Side-chain chemistry of a nanobody against a DUF982 protein

A binder to this site on the DUF982 domain-containing protein from Mesorhizobium faces a mixed surface. Hydrophobic side chains, which favor burial, lie beside charged ones, which are costly to strip of water.

Target sequence: MDYLHFFSPVRISRGQGHPVEEVDNVAEAMVFLRKWPTGRRGPVYQCALNCCAAALSGQMSAEEARKAFTGFARITRLLDDDMALPVAGENMADIYALRR

Starting nanobody: EVQLVESGGRLVRTGGSLRLSCAASGRGVIGIIMGWFRQAPGKEREVVAAIKAFSGRAWHADFVKGRFTISRDNAKNTVYLQMNSLKPEDTAVYYCAALVLSLDTGGVTNYWGQGTQVTVSS

The two are predicted to dock like this:
């Protein structure tokens, strides 16, 4: 099963005290976007959302959607820098999502 | 819609082992994360372990590290919890849970199984 896999994960840092999150595919990116605060959904957010939706419907490639999502993450200062520590397969953001 | 069905819970002795299974079924959704929770009498439900559907990357709560292992089979429709070195404090109802993305609505929804009882005797 292929969830529209990214060539490399997009690494998300929410700041100090939060583990780095890896977004591995378009479906995971869509979930991230769906949880983004409503008041912070500007044009870059809309582009990322539209591109991810298009990829899920087969109208766009996973890598095109990754590019748009990366742009969203960059503008919102979510991208993890080159100093990122190795992230274990254990991710508290993933666990937090299950609790909701 | 998604259905989650747990199985494998039973009575075991301290130090024993047990494997729980969770079979998932449903259409029109993409599974994102699956996991195991537990709730002991008089306590709040707590997360035990979770696994990402695509990568297979897993997380285990500190209180079970080294003893419990979450895994998923190649078909990706069944999640397991291997429980070793069981202690009486592991006695609880264990629930399977899944976070999914609905293809129809774009909504994100959690689904829960009915739970399976694990009892660890002295």
């Amino acid at each position: 099963m292929d969830y529209l896999h990214f060539f490399s994960p997009v690494r998300i840092s929410r700041g100090q005290g939060h583990p780095v999150e890896e977004v591995d595919n378009v479906a995971e990116a869509m979930v991230f976007l769906r949880k983004w605060p409503t008041g912070r959904r500007g044009p870059v957010y809309q582009c990322a959302l539209n591109c991810c939706a298009a990829a899920l419907s087969g109208q766009m490639s996973a890598e095109e959607a990754r590019k748009a999502f990366t742009g969203f993450a960059r503008i919102t200062r979510l991208l993890d820098d080159d100093m990122a520590l190795p992230v274990a397969g254990e991710n508290m953001a993933d666990i937090y999502a299950l609790r909701r | 819609e998604v259905q989650l069905v747990e199985s494998g819970g039973r009575l075991v002795r301290t130090g024993g082992s047990l494997r729980l299974s969770c079979a998932a079924s449903g259409r029109g959704v993409i599974g994102i994360i699956m996991g195991w929770f537990r709730q002991a009498p008089g306590k709040e439900r707590e997360v035990v372990a979770a696994i990402k559907a695509f990568s297979g990357r897993a997380w285990h709560a500190d209180f079970v590290k080294g003893r419990f292992t979450i895994s998923r089979d190649n078909a990706k429709n069944t999640v397991y919890l291997q429980m070793n070195s069981l202690k009486p404090e592991d006695t609880a109802v264990y629930y399977c849970a899944a976070l999914v993305l609905s293809l129809d609505t774009g909504g994100v929804t959690n689904y829960w199984g009915q739970g399976t009882q694990v009892t660890v005797s002295s």

Nothing here is measured in a lab: the structures are modelled, and each effect is judged from the computed interface. Numbering is sequential along each chain, with no antibody scheme. Edits are made to the working design, the best nanobody so far.

What does p.Trp59Phe do in CDR2, where the binder's tryptophan rests against target Glu90, Met92 and Ile95?

Prediction: The edit destabilizes the modelled complex, so Trp59 stays. No reliable pose emerges, but the smaller ring may cover too little of this target loop in its starting arrangement.

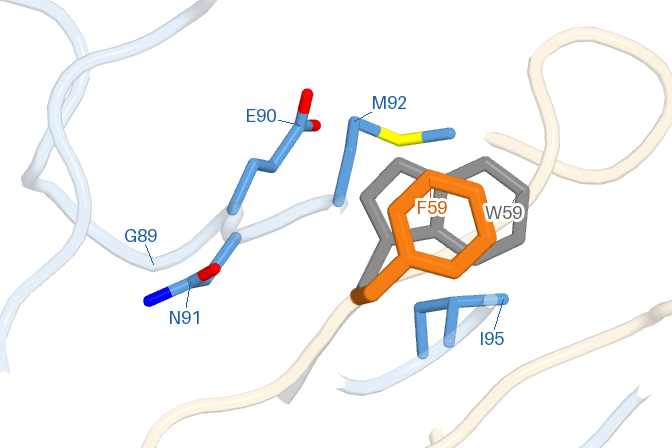
Edit p.Trp59Phe near target Glu90, Met92 and Ile95, with the old side chain gray, the new one orange and target residues blue. Only one of the repeated predictions is pictured each time, with dashes for its possible hydrogen bonds; only those that persist from model to model count as bonds in the text.

Binder Ile33 in CDR1 touches target Asp94 and Leu98. How does p.Ile33Asp fare?

Prediction: It is expected to destabilize the complex and is dropped. The design cannot be placed with confidence, though repulsion between the new carboxylate and Asp94 is plausible.

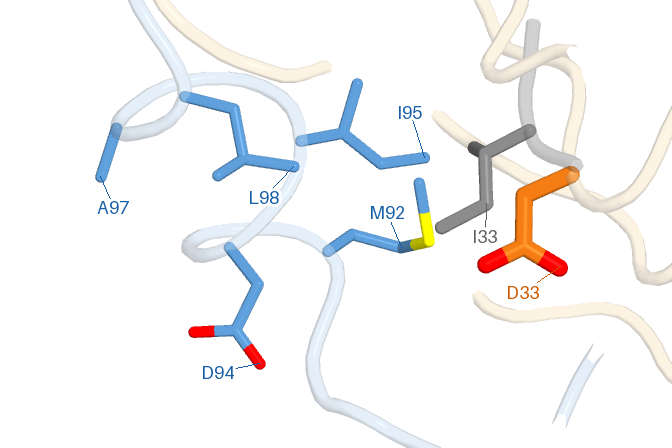
Edit p.Ile33Asp near target Asp94 and Leu98.

In CDR3, binder Gly106 makes a backbone hydrogen bond to target Arg34. What follows from p.Gly106Tyr?

Prediction: A large stabilization is computed, and this becomes the working design. Tyrosine keeps the bond and lies against target Met30, Ala53 and Leu56, probably burying a hydrophobic patch that glycine leaves open. Elsewhere, binder Ile30 gains target Met1, while binder Lys65 and Leu99 lose target Glu90 and Ala97, respectively.

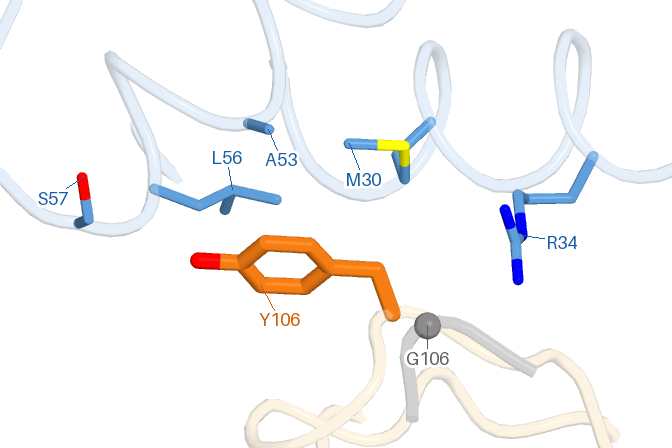
Edit p.Gly106Tyr near target Met30, Arg34, Ala53 and Leu56.

Next door, binder Thr105 only grazes target Arg34. What is the effect of p.Thr105Ser?

Prediction: Computed stability is essentially unchanged, and Thr105 stays. Serine brushes Arg34 just as lightly, suggesting that threonine's methyl group contributes little.

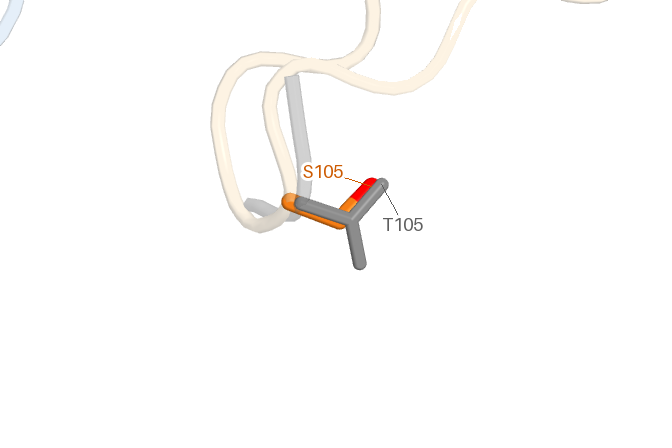
Edit p.Thr105Ser, with no target residue close enough to draw.

What happens when p.Ile33Asn accompanies p.Ala98Val? Binder Ile33 meets target Asp94 and Leu98, while Ala98 in CDR3 scarcely reaches that leucine.

Prediction: The pair is predicted to destabilize the complex greatly and is discarded. With two edits and no dependable pose, the cause remains unclear.

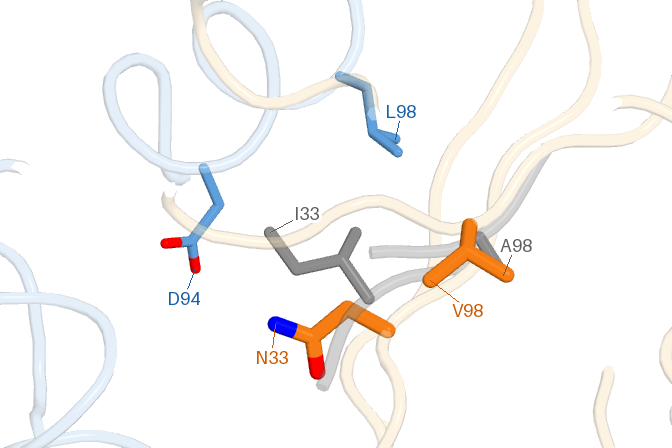
Edits p.Ile33Asn and p.Ala98Val, laid onto the earlier pose near target Asp94 and Leu98.

Binder Leu101 in CDR3 sits against target helix residues Ala27, Met30 and Val31. How does the complex respond to p.Leu101Trp?

Prediction: It is strongly destabilized in the model, so Leu101 remains. The binding geometry is uncertain, but a rigid indole may be too bulky to fit against the helix.

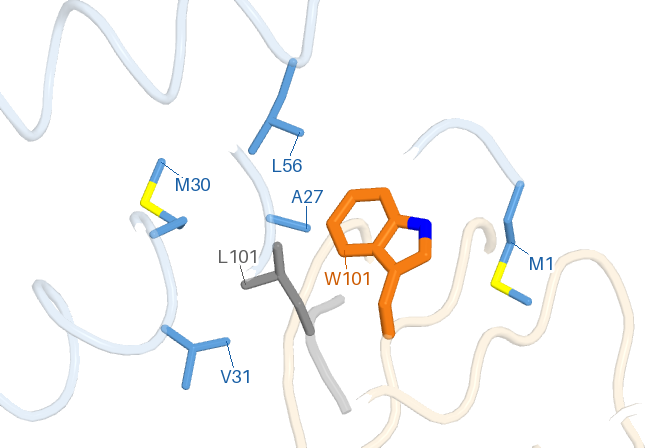
Edit p.Leu101Trp, laid onto the earlier pose near target Ala27, Met30 and Val31.

What does p.Val108Glu do to CDR3, where the binder's valine contacts target Val31 and Arg34?

Prediction: The edit is predicted to destabilize the complex and is left behind. Glutamate still touches Val31 and forms a salt bridge with target Lys35, which may not repay the cost of partly burying a charge. Several binder contacts with target Tyr3 also vanish as binder Phe54 changes partners.

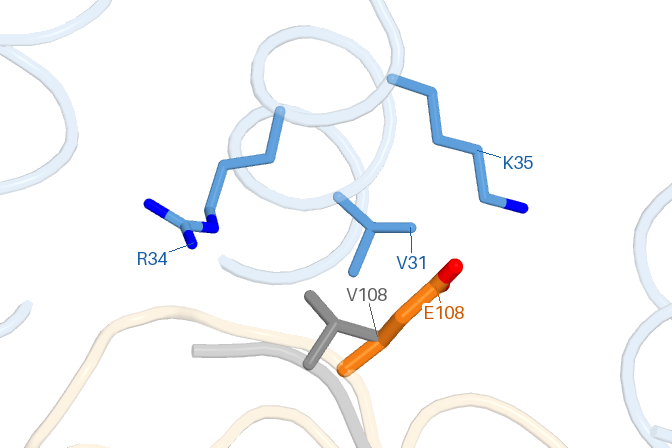
Edit p.Val108Glu near target Val31, Arg34 and Lys35.

Binder Ser55 in CDR2 skims target Asp24, and binder Leu101 covers target Ala27, Met30 and Val31. What comes of p.Ser55Lys with p.Leu101Phe?

Prediction: Severe destabilization is expected, and neither edit is kept. Lysine forms a salt bridge with Asp24 and phenylalanine adds target Leu56, but binder Ile30 and Ile32 lose target Ala27 and Glu28, respectively. The ring may push CDR1 off the helix, consistent with the tryptophan result, although neither edit is isolated.

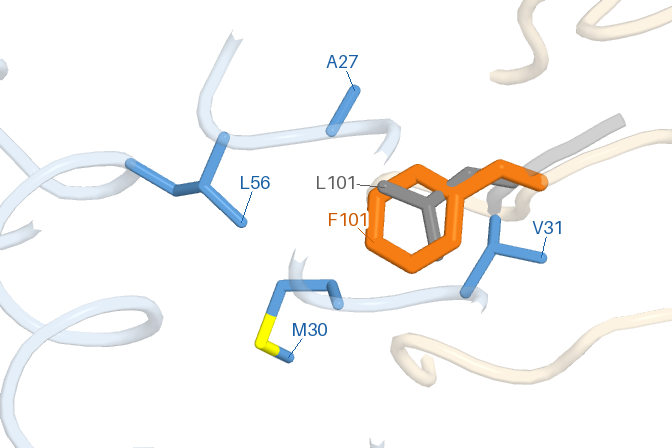
Edit p.Leu101Phe near target Ala27, Met30, Val31 and Leu56.

How does a design combining p.Ile33Ser and p.Ala50Gln compare? Binder Ile33 leans on target Asp94 and Leu98, while Ala50 in CDR2 now has only faint contact with target Ile95 and Leu98.

Prediction: Together the edits stabilize the modelled complex, and both enter the working design. Serine hydrogen-bonds to the backbone of target Tyr96, and glutamine meets target Ala97. Binder Ala97 gains target Leu98, and binder Leu99 gains Tyr96. The target's C-terminal tail seems to settle better, though neither edit can take sole credit.

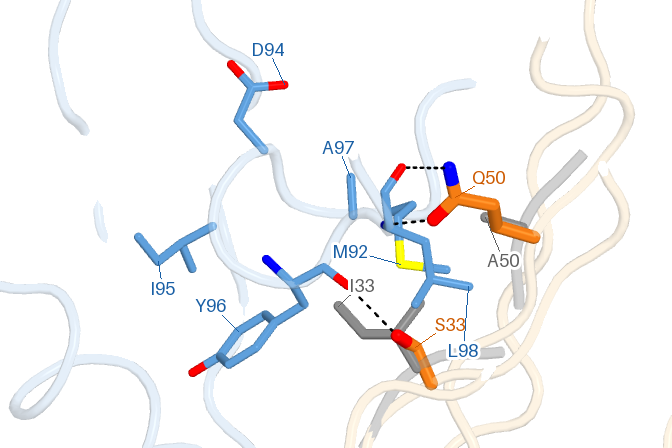
Edits p.Ile33Ser and p.Ala50Gln near target Tyr96, Ala97 and Leu98.

Binder Lys52 in CDR2 forms salt bridges with target Asp24 and Glu28, hydrogen-bonds to the target's Glu22 backbone and touches its Met92. What does p.Lys52Glu bring?

Prediction: The computed complex is far less stable, so lysine stays. No trustworthy pose is found, but the acidic cluster would probably repel another negative charge.

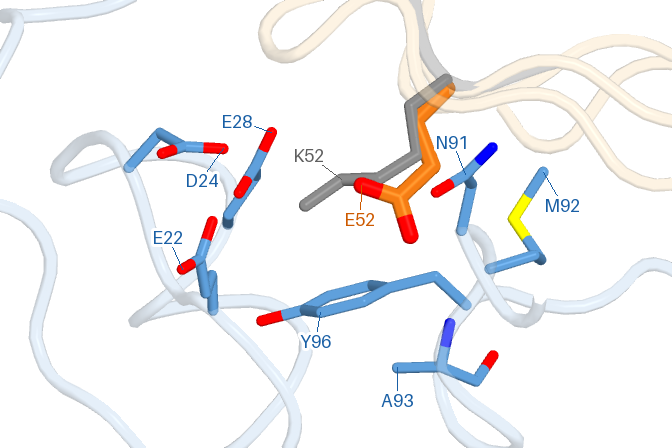
Edit p.Lys52Glu, laid onto the earlier pose near target Glu22, Asp24 and Glu28.

Binder Tyr106 covers target Met30, Ala53 and Leu56, with hydrogen bonds to Arg34 and the Ala53 backbone. How does p.Tyr106Thr fare?

Prediction: Destabilization is predicted, and tyrosine is retained. Threonine keeps the backbone bond to Arg34 and adds another hydrogen bond to it, but within the hydrophobic patch it reaches only Met30. The ring's coverage apparently outweighs the added polar contact.

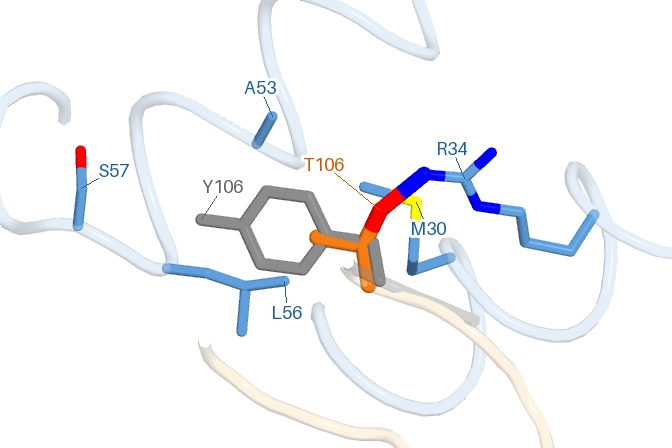
Edit p.Tyr106Thr near target Met30, Arg34, Ala53 and Leu56.

In CDR1, binder Ile30 lies against target Tyr3 and Ala27. What results from p.Ile30Met?

Prediction: It is expected to destabilize the complex and is not adopted. Methionine keeps both partners and adds target Met1 and Asp2, so the contacts do not explain the loss.

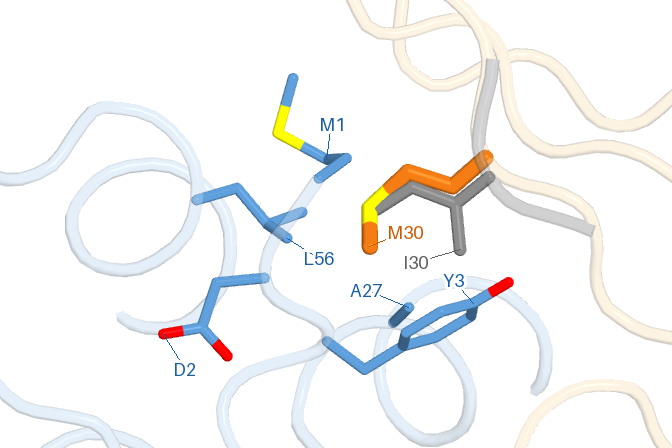
Edit p.Ile30Met near target Met1, Asp2, Tyr3 and Ala27.

Binder Gly31, also in CDR1, hydrogen-bonds through its backbone to target Tyr3. What does p.Gly31Val do?

Prediction: The edit is predicted to stabilize the complex and joins the working design. Valine has no persistent target contact, although binder Trp59 gains target Asn91. The contacts offer little explanation, but replacing glycine may restrict the loop to a useful shape.

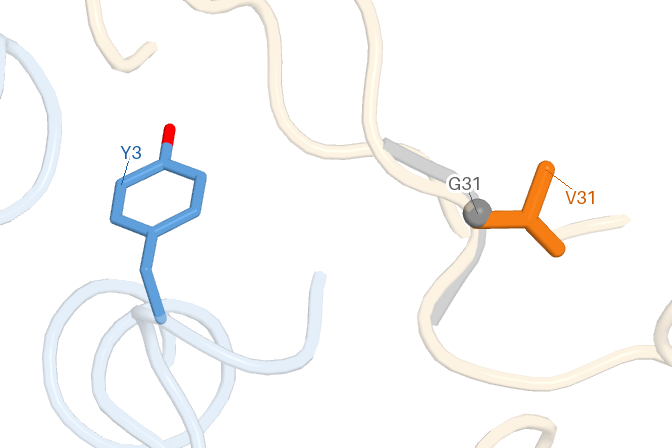
Edit p.Gly31Val near target Tyr3.

What follows from p.Phe54Leu in CDR2, where the binder's ring rests on target His5 and Asp24?

Prediction: The modelled complex is destabilized, so Phe54 stays. Leucine touches target Met1 and Asn25 instead, suggesting that a flat aromatic face better suits the original spot.

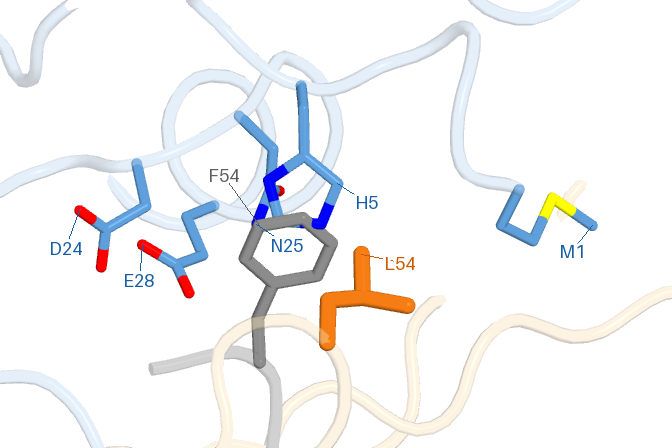
Edit p.Phe54Leu near target Met1, His5, Asp24 and Asn25.

Binder Trp59 now lies against target Asn91. How does p.Trp59Leu compare?

Prediction: The computed effect is neutral, and tryptophan remains. Leucine meets target Met92, while binder Lys52 loses that residue and binder Gln50 loses target Leu98. The contrast with the earlier phenylalanine edit may arise because Trp59 no longer covers the same stretch of target loop.

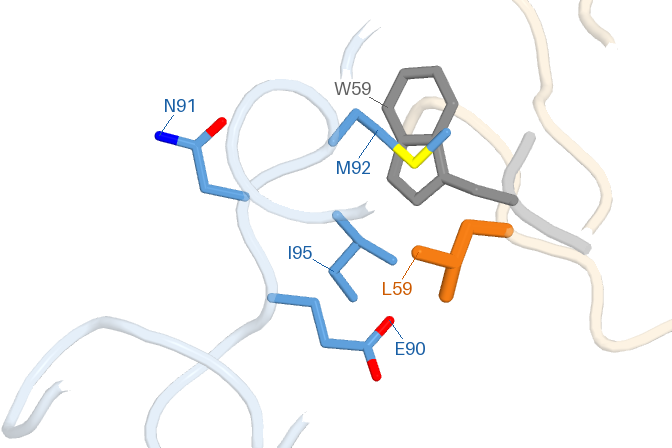
Edit p.Trp59Leu near target Asn91 and Met92.

Binder Arg57 in CDR2 lightly brushes target Val20, Glu21, Glu22 and Met92, and binder Trp59 contacts target Asn91. What do p.Arg57His and p.Trp59Tyr do together?

Prediction: They leave expected stability about level, and the working design stands. Histidine makes no lasting contact, while tyrosine touches Asn91 and Met92. Both positions appear fairly tolerant in this setting.

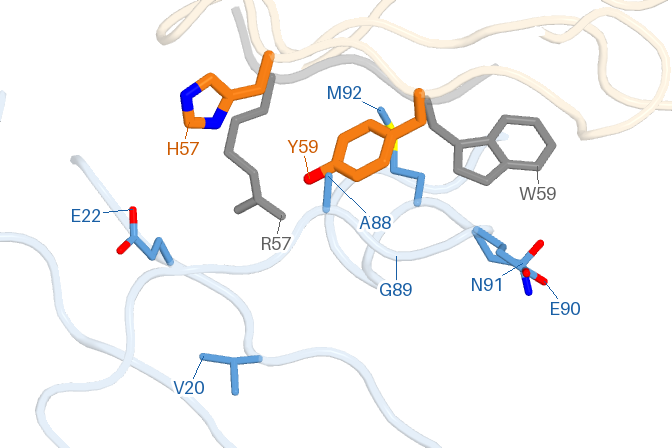
Edits p.Arg57His and p.Trp59Tyr near target Val20, Glu22, Asn91 and Met92.

Binder Lys52 now pairs with target Glu21, Asp24 and Glu28, keeping its contacts with the target's Glu22 backbone and Met92. What is the effect of p.Lys52Asn?

Prediction: A large destabilization is computed, and the edit is rejected. Asparagine touches and hydrogen-bonds to target Tyr96, but the salt bridges disappear, binder Phe54 changes partners and binder Leu101 loses target Val31. Since a neutral replacement also fares badly, the positive charge itself probably matters.

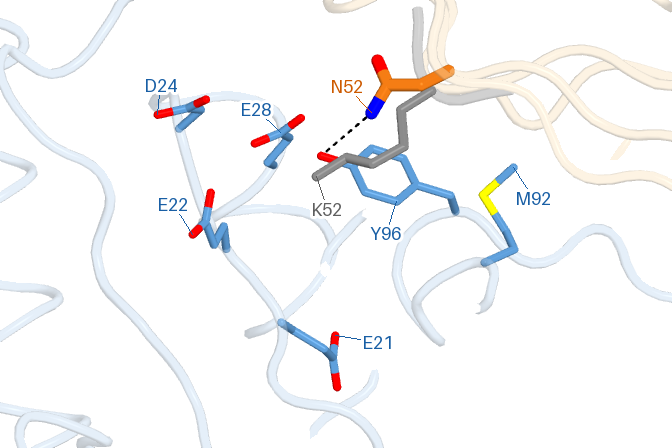
Edit p.Lys52Asn near target Glu21, Asp24, Glu28 and Tyr96.

The best design overall carries p.Gly31Val, p.Ile33Ser, p.Ala50Gln and p.Gly106Tyr. Its interface is modelled with confidence, and its complex is predicted to be far more stable than the starting one.

Final nanobody: EVQLVESGGRLVRTGGSLRLSCAASGRGVIVISMGWFRQAPGKEREVVAQIKAFSGRAWHADFVKGRFTISRDNAKNTVYLQMNSLKPEDTAVYYCAALVLSLDTYGVTNYWGQGTQVTVSS

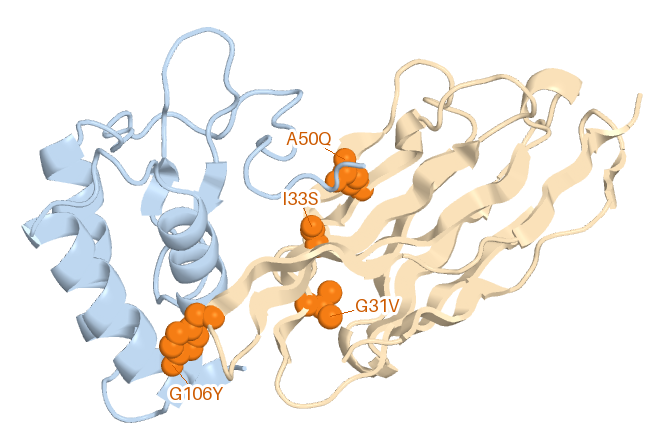
The whole final complex, with the target pale blue, the binder pale orange and side chains that differ from the start as orange spheres.

The predictions favor a binder that combines a well-placed positive charge with fitted hydrophobic contacts. Lysine at binder position 52 answers target Glu21, Asp24 and Glu28, and tyrosine at 106 covers target Met30, Ala53 and Leu56. Around these, the preferred binder residues are aromatic Phe54 and the branched aliphatics Ile30, Leu101 and Val108. Binder Ser33 and Gln50 are favored as a pair along the target's tail, and valine at binder position 31 seems to help indirectly.

The predictions disfavor acids at binder positions 33, 52 and 108, loss of the charge at 52, large rings at 101 and removal of the rings at 54 and 106. Position 105 tolerates serine, while tolerance at 59 appears to depend on the surrounding interface. An added contact or salt bridge does not by itself ensure better predicted binding.